Nanobody swaps against a Chitinophaga pyridoxamine 5'-phosphate oxidase domain

A loop tryptophan, with charged and small polar residues around it, is the most distinctive residue of this site on the pyridoxamine 5'-phosphate oxidase N-terminal domain-containing protein from Chitinophaga. The binder is a 113-residue nanobody, numbered sequentially rather than by an antibody scheme. All structures and effects here are predicted, and none is measured.

Target sequence: MTRKDLCAYLQSQSLAVVASINSVGAPQSAVVGIAVSNDMEIIFDTVDSSRKYANLMSDPRVALVIGWDNEVSVQLEGTARLLPPGEPDPLKEVYYGVFPEGRERTATWKGLVHFAITPHWVRYSDFKDQHNPVHEWDWK

Starting binder, the first working design: QVQLVESGGGLVQPGRSLRLSCAASGYTLSDLGMAWYRQAPGKQRELVASIDNAGRINYADSVKGRFTISRDNGKNTVYLQMNSLKPEDTAVYYCNVPEINYWGQGTQVTVSS

Folding the sequences together gives this model.
Amino acid sequence: MTRKDLCAYLQSQSLAVVASINSVGAPQSAVVGIAVSNDMEIIFDTVDSSRKYANLMSDPRVALVIGWDNEVSVQLEGTARLLPPGEPDPLKEVYYGVFPEGRERTATWKGLVHFAITPHWVRYSDFKDQHNPVHEWDWK
Amino acid sequence: QVQLVESGGGLVQPGRSLRLSCAASGYTLSDLGMAWYRQAPGKQRELVASIDNAGRINYADSVKGRFTISRDNGKNTVYLQMNSLKPEDTAVYYCNVPEINYWGQGTQVTVSS
Repeated sequence: MTRKDLCAYLQSQSLAVVASINSVGAPQSAVVGIAVSNDMEIIFDTVDSSRKYANLMSDPRVALVIGWDNEVSVQLEGTARLLPPGEPDPLKEVYYGVFPEGRERTATWKGLVHFAITPHWVRYSDFKDQHNPVHEWDWK
Repeated sequence: QVQLVESGGGLVQPGRSLRLSCAASGYTLSDLGMAWYRQAPGKQRELVASIDNAGRINYADSVKGRFTISRDNGKNTVYLQMNSLKPEDTAVYYCNVPEINYWGQGTQVTVSS
């Protein structure tokens, strides 16, 4: 499995579980809708009143689980950054390509923001593959 | 799995009211925003109203003053109170959780004499 194959797989997924750390170091998780760029940036939107917003603004470390159907899963660790609100961004356009209503929502919904996640470690696991079930990358 | 079930649609005369409900199951939505969209025949789906987890609300200009969105986190449900209905409000109304891109099946609202 190549990095290109992994990227194509992730681009076929619409949901992730995102794990973040609260102010006392405790883990919290949530389901988010995702879009994945050709450079493996992972984009989701949220509102600035959410727990995940507060967590990522204070500690940008994240872990994700992406794709959990058919005995396949991807684990990903990375760093989140806030995409500047009210500014054009190619990564926001990647998100809107997957979620078209997100463009109108961004223009009208108060407190709506986008995060981009840059991965540094990824594991693809296919438990149906008896020969080579696990692939790992240090992502640079 | 998340399920969104709309109810409360129907046929009504102009000037009357309807209340739509959207009950979520399979996932607690207290940290998520909720929205109502509508789609009339031959038109694109449009935002009607949204409410975030902190209670911040937005309305389309065409419904301001007539429609009210609210939520009951204890029942995991969002509502759309539609007053002073007009024929132009005729559409399929969809409940949506934008952050996870989940959509209900829709409920038909028809405003006609």

(1) The binder bearing Glu99→Gln in CDR3 is predicted to engage the target less tightly than the working design does. Glu99 forms a salt bridge with target Lys52 and hydrogen bonds with target Thr46 and, backbone to backbone, Gly33. The mutant cannot be placed reliably, but glutamine is similar in size, which points to the missing charge.

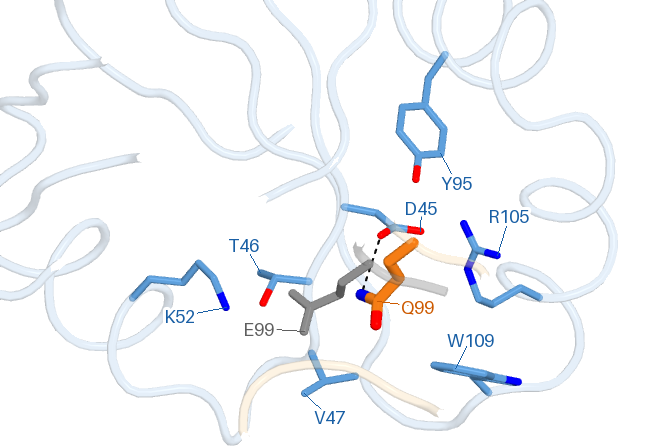
Glu99→Gln, with the old side chain gray, the new one orange and target residues, including Thr46 and Lys52, blue. In every panel, a dashed line is a polar contact in that particular model; the text follows the consensus of the predictions, so the two can differ.

(2) The modelled interaction made by the Leu29→Ile mutant keeps roughly the strength of the working design. Neither side chain at this CDR1 position touches the target steadily. Binder Tyr27 loses its contacts with target Val31, and binder Asp52 leaves target Trp109, at no evident cost. The swap is not kept.

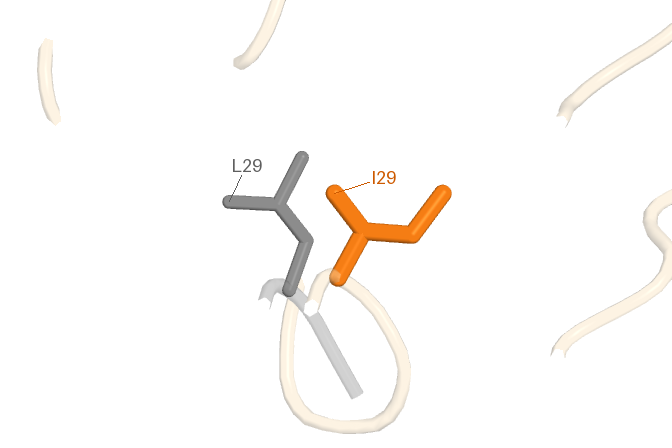
Leu29→Ile, with no target residue close enough to draw.

(3) In the Glu99→Tyr mutant, predicted recognition of the target is far poorer than in the working design. No dependable binding mode emerges. Tyrosine lacks the charge to pair with target Lys52, and its bulky ring may explain why it fares worse than glutamine.

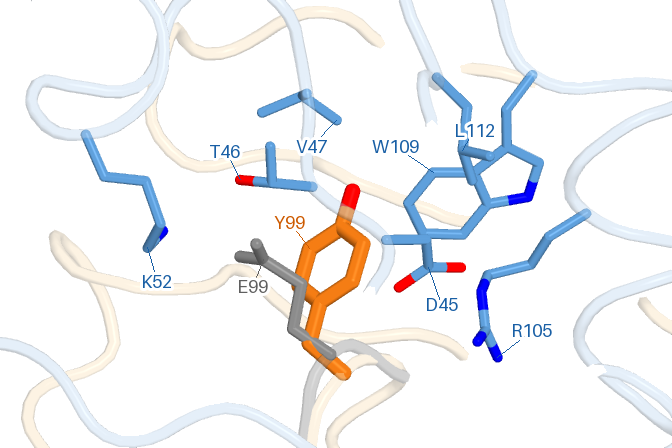
Glu99→Tyr among target Asp45, Thr46, Lys52 and Trp109.

(4) The binder bearing Gly33→Pro in CDR1 is predicted to engage the target far more tightly than the working design does. Glycine only grazes target Trp109, whereas proline rests against both Trp109 and Val47. Binder Ala35 also meets the tryptophan, although binder Tyr27, Asp52 and Ile100 give up contacts. Proline probably helps by adding nonpolar surface and stiffening the loop. This mutant becomes the working design.

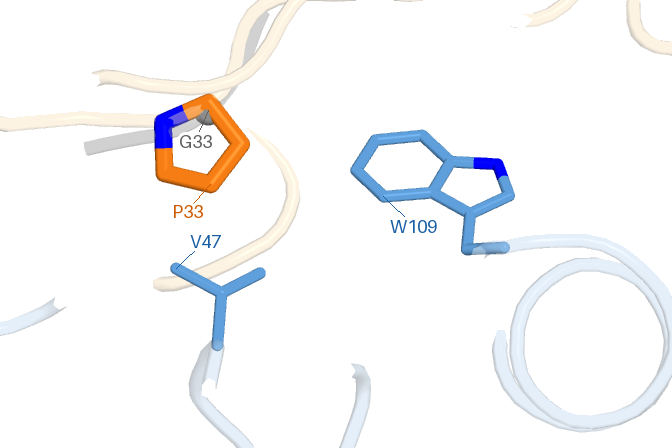
Gly33→Pro beside target Val47 and Trp109.

(5) The modelled interaction made by the Glu99→Asp mutant loses much strength against the working design. Aspartate keeps the bridge to target Lys52 and the backbone bond to target Gly33, but loses target Thr46 and Val47. The shorter side chain also puts its charge near target Asp45, so repulsion likely adds to the cost.

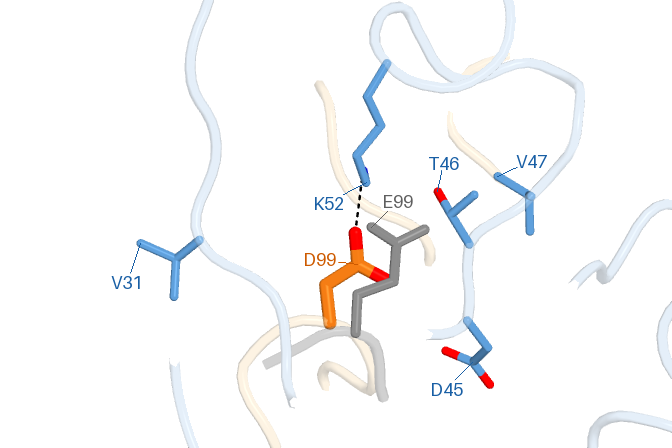
Glu99→Asp near target Asp45, Thr46, Val47 and Lys52.

(6) In the mutant combining Ile57→Thr and Asn58→Ser in CDR2 with Glu99→Asp, predicted recognition is far poorer than in the working design. Thr57 and Ser58 form hydrogen bonds with target Lys110, and Ser58 with target Thr108, where their predecessors make little contact. Asp99 again sits near target Asp45 and, given mutant 5, could account for the loss by itself.

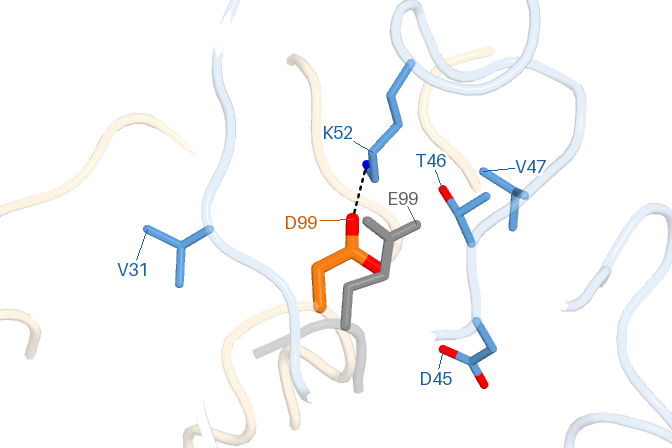
Glu99→Asp in mutant 6, with target Asp45, Thr46 and Lys52.

(7) The binder bearing Pro33→Val, Ser50→Asp and Asn53→Lys is predicted to engage the target far less tightly than the working design does. Pro33 and CDR2 residue Ser50 lie against target Trp109, while Asn53, also in CDR2, hydrogen-bonds to target Ser49. A charge beside the indole ring could be costly, but the mutant's placement is uncertain and no single swap can be blamed.

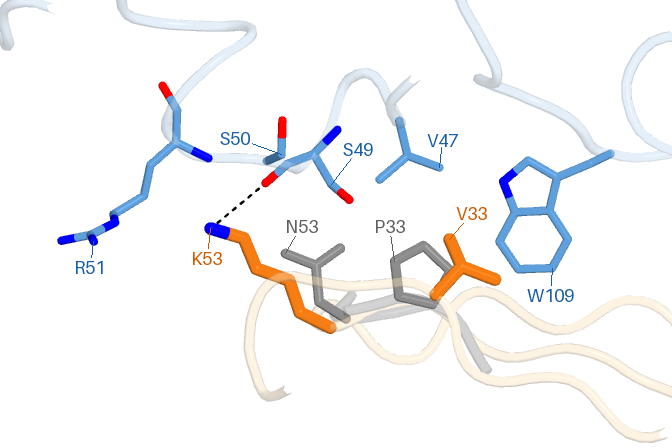
Asn53→Lys and Pro33→Val near target Val47, Ser49, Arg51 and Trp109.

(8) The modelled interaction made by the mutant with Tyr27→Gln, Asp52→His and Pro98→Tyr loses much strength against the working design. Tyr27 in CDR1 and Asp52 in CDR2 only brush the target, whereas Pro98 in CDR3 sits against target Arg105 and Trp109. Crowding by tyrosine is possible, but without a trustworthy complex the cause remains open.

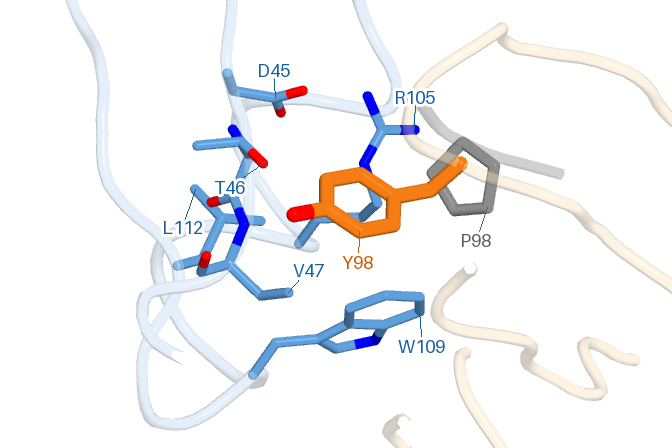
Pro98→Tyr beside target Asp45, Arg105 and Trp109.

(9) In the mutant combining Asn58→Ser, Pro98→His and Glu99→Asp, predicted recognition is improved over the working design. Ser58 turns a glancing contact into packing against target Trp109 and a hydrogen bond to the target Lys110 backbone. His98 retains proline's contacts and adds a hydrogen bond to target Asp45, while Asp99 keeps only the bridge to target Lys52. Framework residues Tyr37 and Leu47 now reach target Arg105. Asp99 no longer lies close to target Asp45, so histidine may make the shorter acid tolerable, although no mutant tests it alone. All three swaps enter the working design.

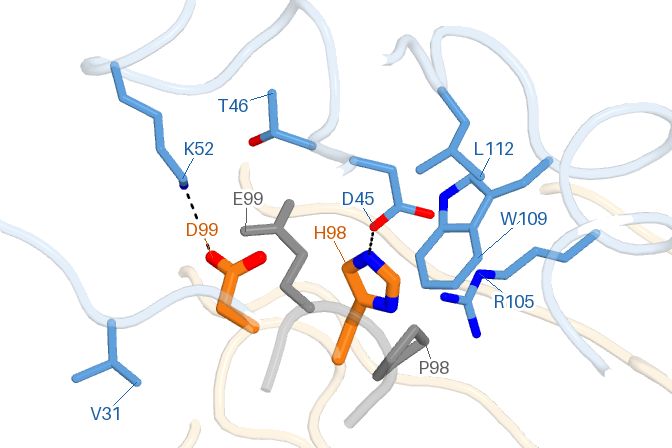
Glu99→Asp and Pro98→His among target Asp45, Lys52, Arg105 and Trp109.

(10) The binder bearing Ile57→Thr is predicted to engage the target less tightly than the working design does. Both residues bond to target Lys110 through their backbone, so local contacts do not explain the loss. The cause may be indirect: binder Leu47 shifts from target Arg105 to Glu104, and binder Glu46 approaches that same acid.

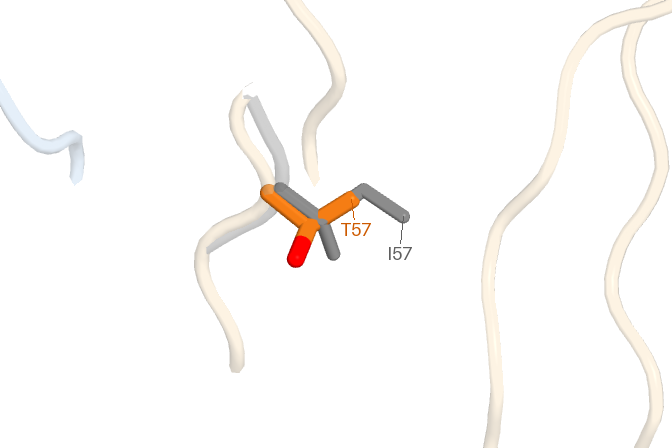
Ile57→Thr, with no target residue near enough to show.

(11) The modelled interaction made by the Ser50→Asn mutant loses much strength against the working design. Serine both touches target Trp109 and hydrogen-bonds to it. Asparagine keeps only the packing, and binder Ser58 loses its contact with the tryptophan, suggesting that the larger amide fits poorly here.

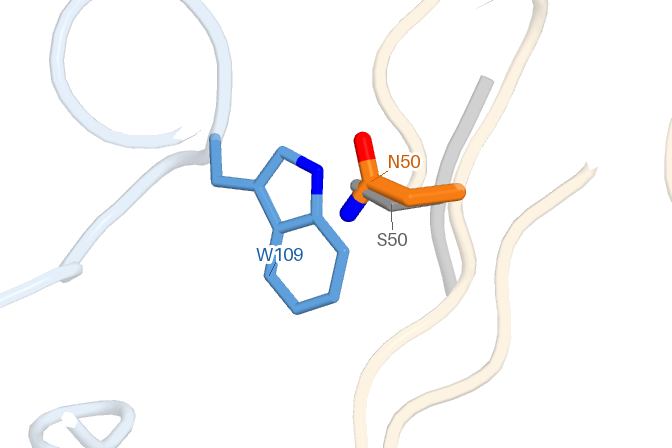
Ser50→Asn beside target Trp109.

(12) In the Ser30→Lys mutant, predicted recognition is about equal to that of the working design. This CDR1 position makes no lasting target contact with either residue, which probably leaves the added charge without a partner. Ser30 stays.

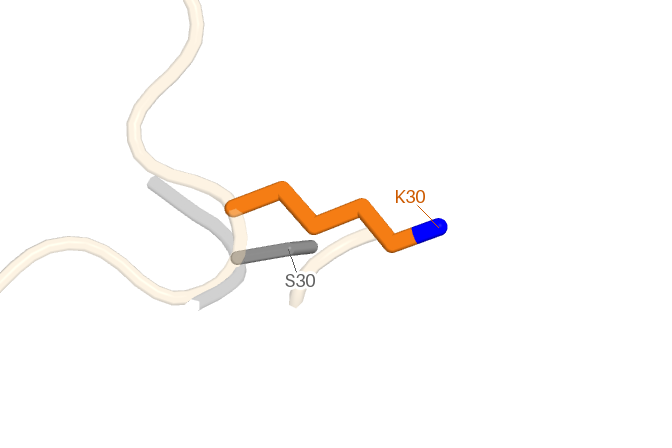
Ser30→Lys, with no target residue in drawing range.

(13) The binder bearing Thr28→Ser is predicted to engage the target about as tightly as the working design does. The swap removes a methyl group from a CDR1 position that has no stable target contact before or after. Thr28 stays.

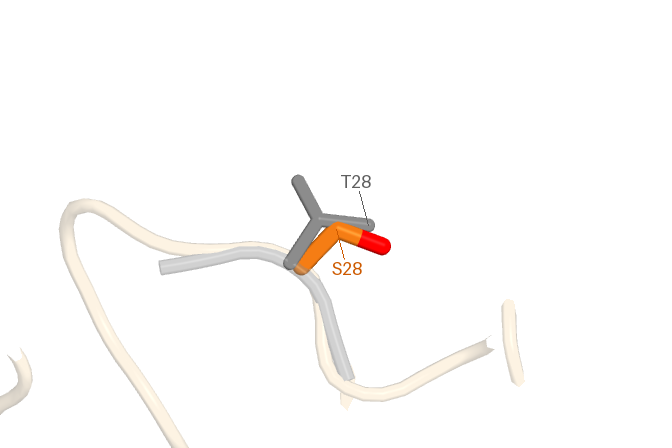
Thr28→Ser, with no target residue close enough to appear.

(14) The modelled interaction made by the Ser58→Asp mutant loses much strength against the working design. Serine lies against target Trp109 and bonds to the backbone of target Lys110, whereas the mutant finds no well-defined position. Despite the nearby lysine, the partners here are a ring and a backbone, which may not repay the cost of stripping water from a carboxylate.

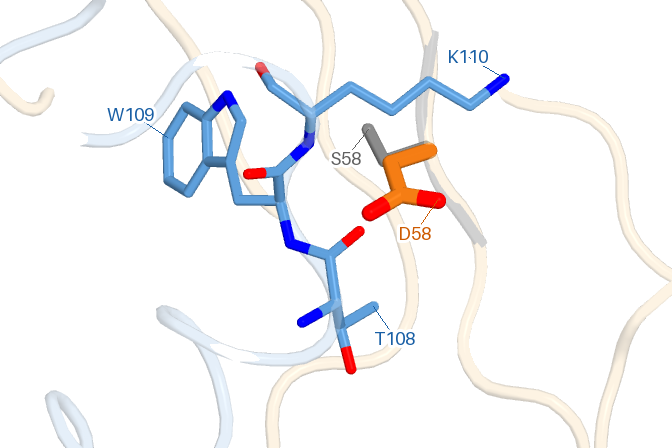
Ser58→Asp laid onto the earlier design's pose, near target Thr108, Trp109 and Lys110.

(15) In the mutant combining Leu29→Ile, Ile57→Thr and Ser58→Asn, predicted recognition is poorer than in the working design. Ile29 stays off the target, Thr57 keeps the bond to target Lys110, and Asn58 extends serine's packing to target Thr108 and Lys110. Binder Leu47 again moves from target Arg105 to Glu104. The echo of mutant 10 suggests that Thr57 contributes to the loss.

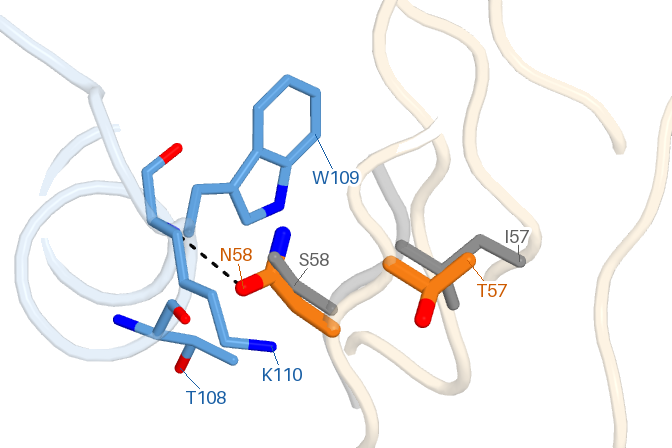
Ser58→Asn and Ile57→Thr near target Thr108, Trp109 and Lys110.

(16) The binder bearing Ala35→Ser in CDR1 is predicted to engage the target far less tightly than the working design does. The alanine methyl rests on target Trp109, which serine hardly reaches. Binder Ser58 also leaves the tryptophan, and binder Tyr37 and Leu47 lose target Arg105. A hydroxyl probably suits this nonpolar contact poorly and unsettles its neighbours.

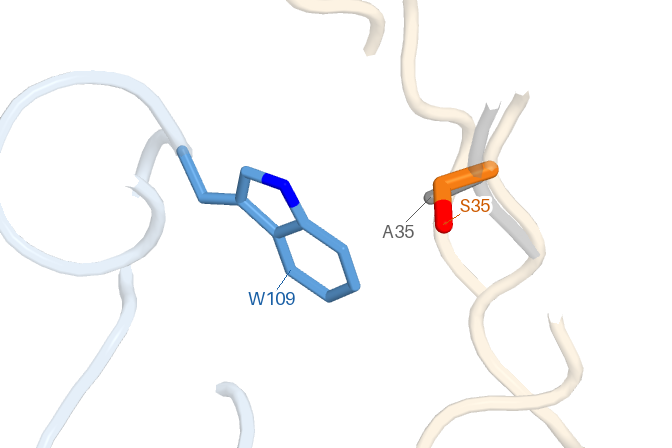
Ala35→Ser beside target Trp109.

(17) The modelled interaction made by the Leu29→Ile mutant gains strength over the working design. Neither residue contacts the target steadily, and binder Asp99 loses its bridge to target Lys52, so the contacts do not explain the gain. The same swap is neutral in mutant 2, suggesting that its effect depends on the surrounding sequence. It is kept.

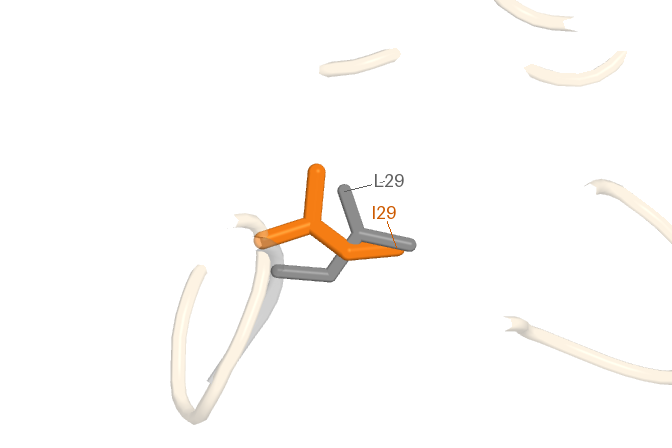
Leu29→Ile in mutant 17, with no target residue near enough to draw.

Mutant 17 is the best design overall. It carries Leu29→Ile, Gly33→Pro, Asn58→Ser, Pro98→His and Glu99→Asp, and is predicted to bind far more tightly than the starting binder, through a confidently modelled interface.

Final binder: QVQLVESGGGLVQPGRSLRLSCAASGYTISDLPMAWYRQAPGKQRELVASIDNAGRISYADSVKGRFTISRDNGKNTVYLQMNSLKPEDTAVYYCNVHDINYWGQGTQVTVSS

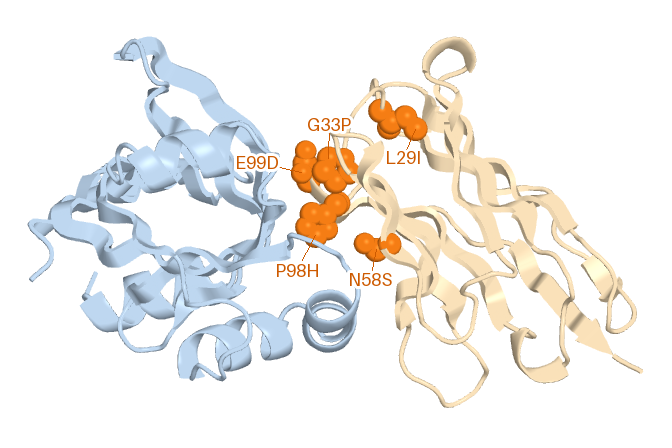
The final complex, with the target pale blue, the binder pale orange and side chains that differ from the start as orange spheres.

The predictions favor a binder that surrounds target Trp109 with compact, uncharged side chains: nonpolar Pro33 and Ala35, and hydrogen-bonding Ser50 and Ser58. Around this core, binder Asp52 and Asn53 bond to target Ser49, binder Arg56 pairs with target Asp48, and framework Tyr37, Arg45, Leu47 and Trp103 cover the target helix bearing Glu101 and Arg105. In CDR3 they favor an acid at position 99, either glutamate beside Pro98 or aspartate together with His98 and Ser58. Isoleucine is preferred at binder position 57 and, in the final context, at 29. The models disfavor a hydroxyl at binder position 35, a larger amide at 50, a negative charge at 58, and glutamine, tyrosine or aspartate at 99 while Pro98 remains.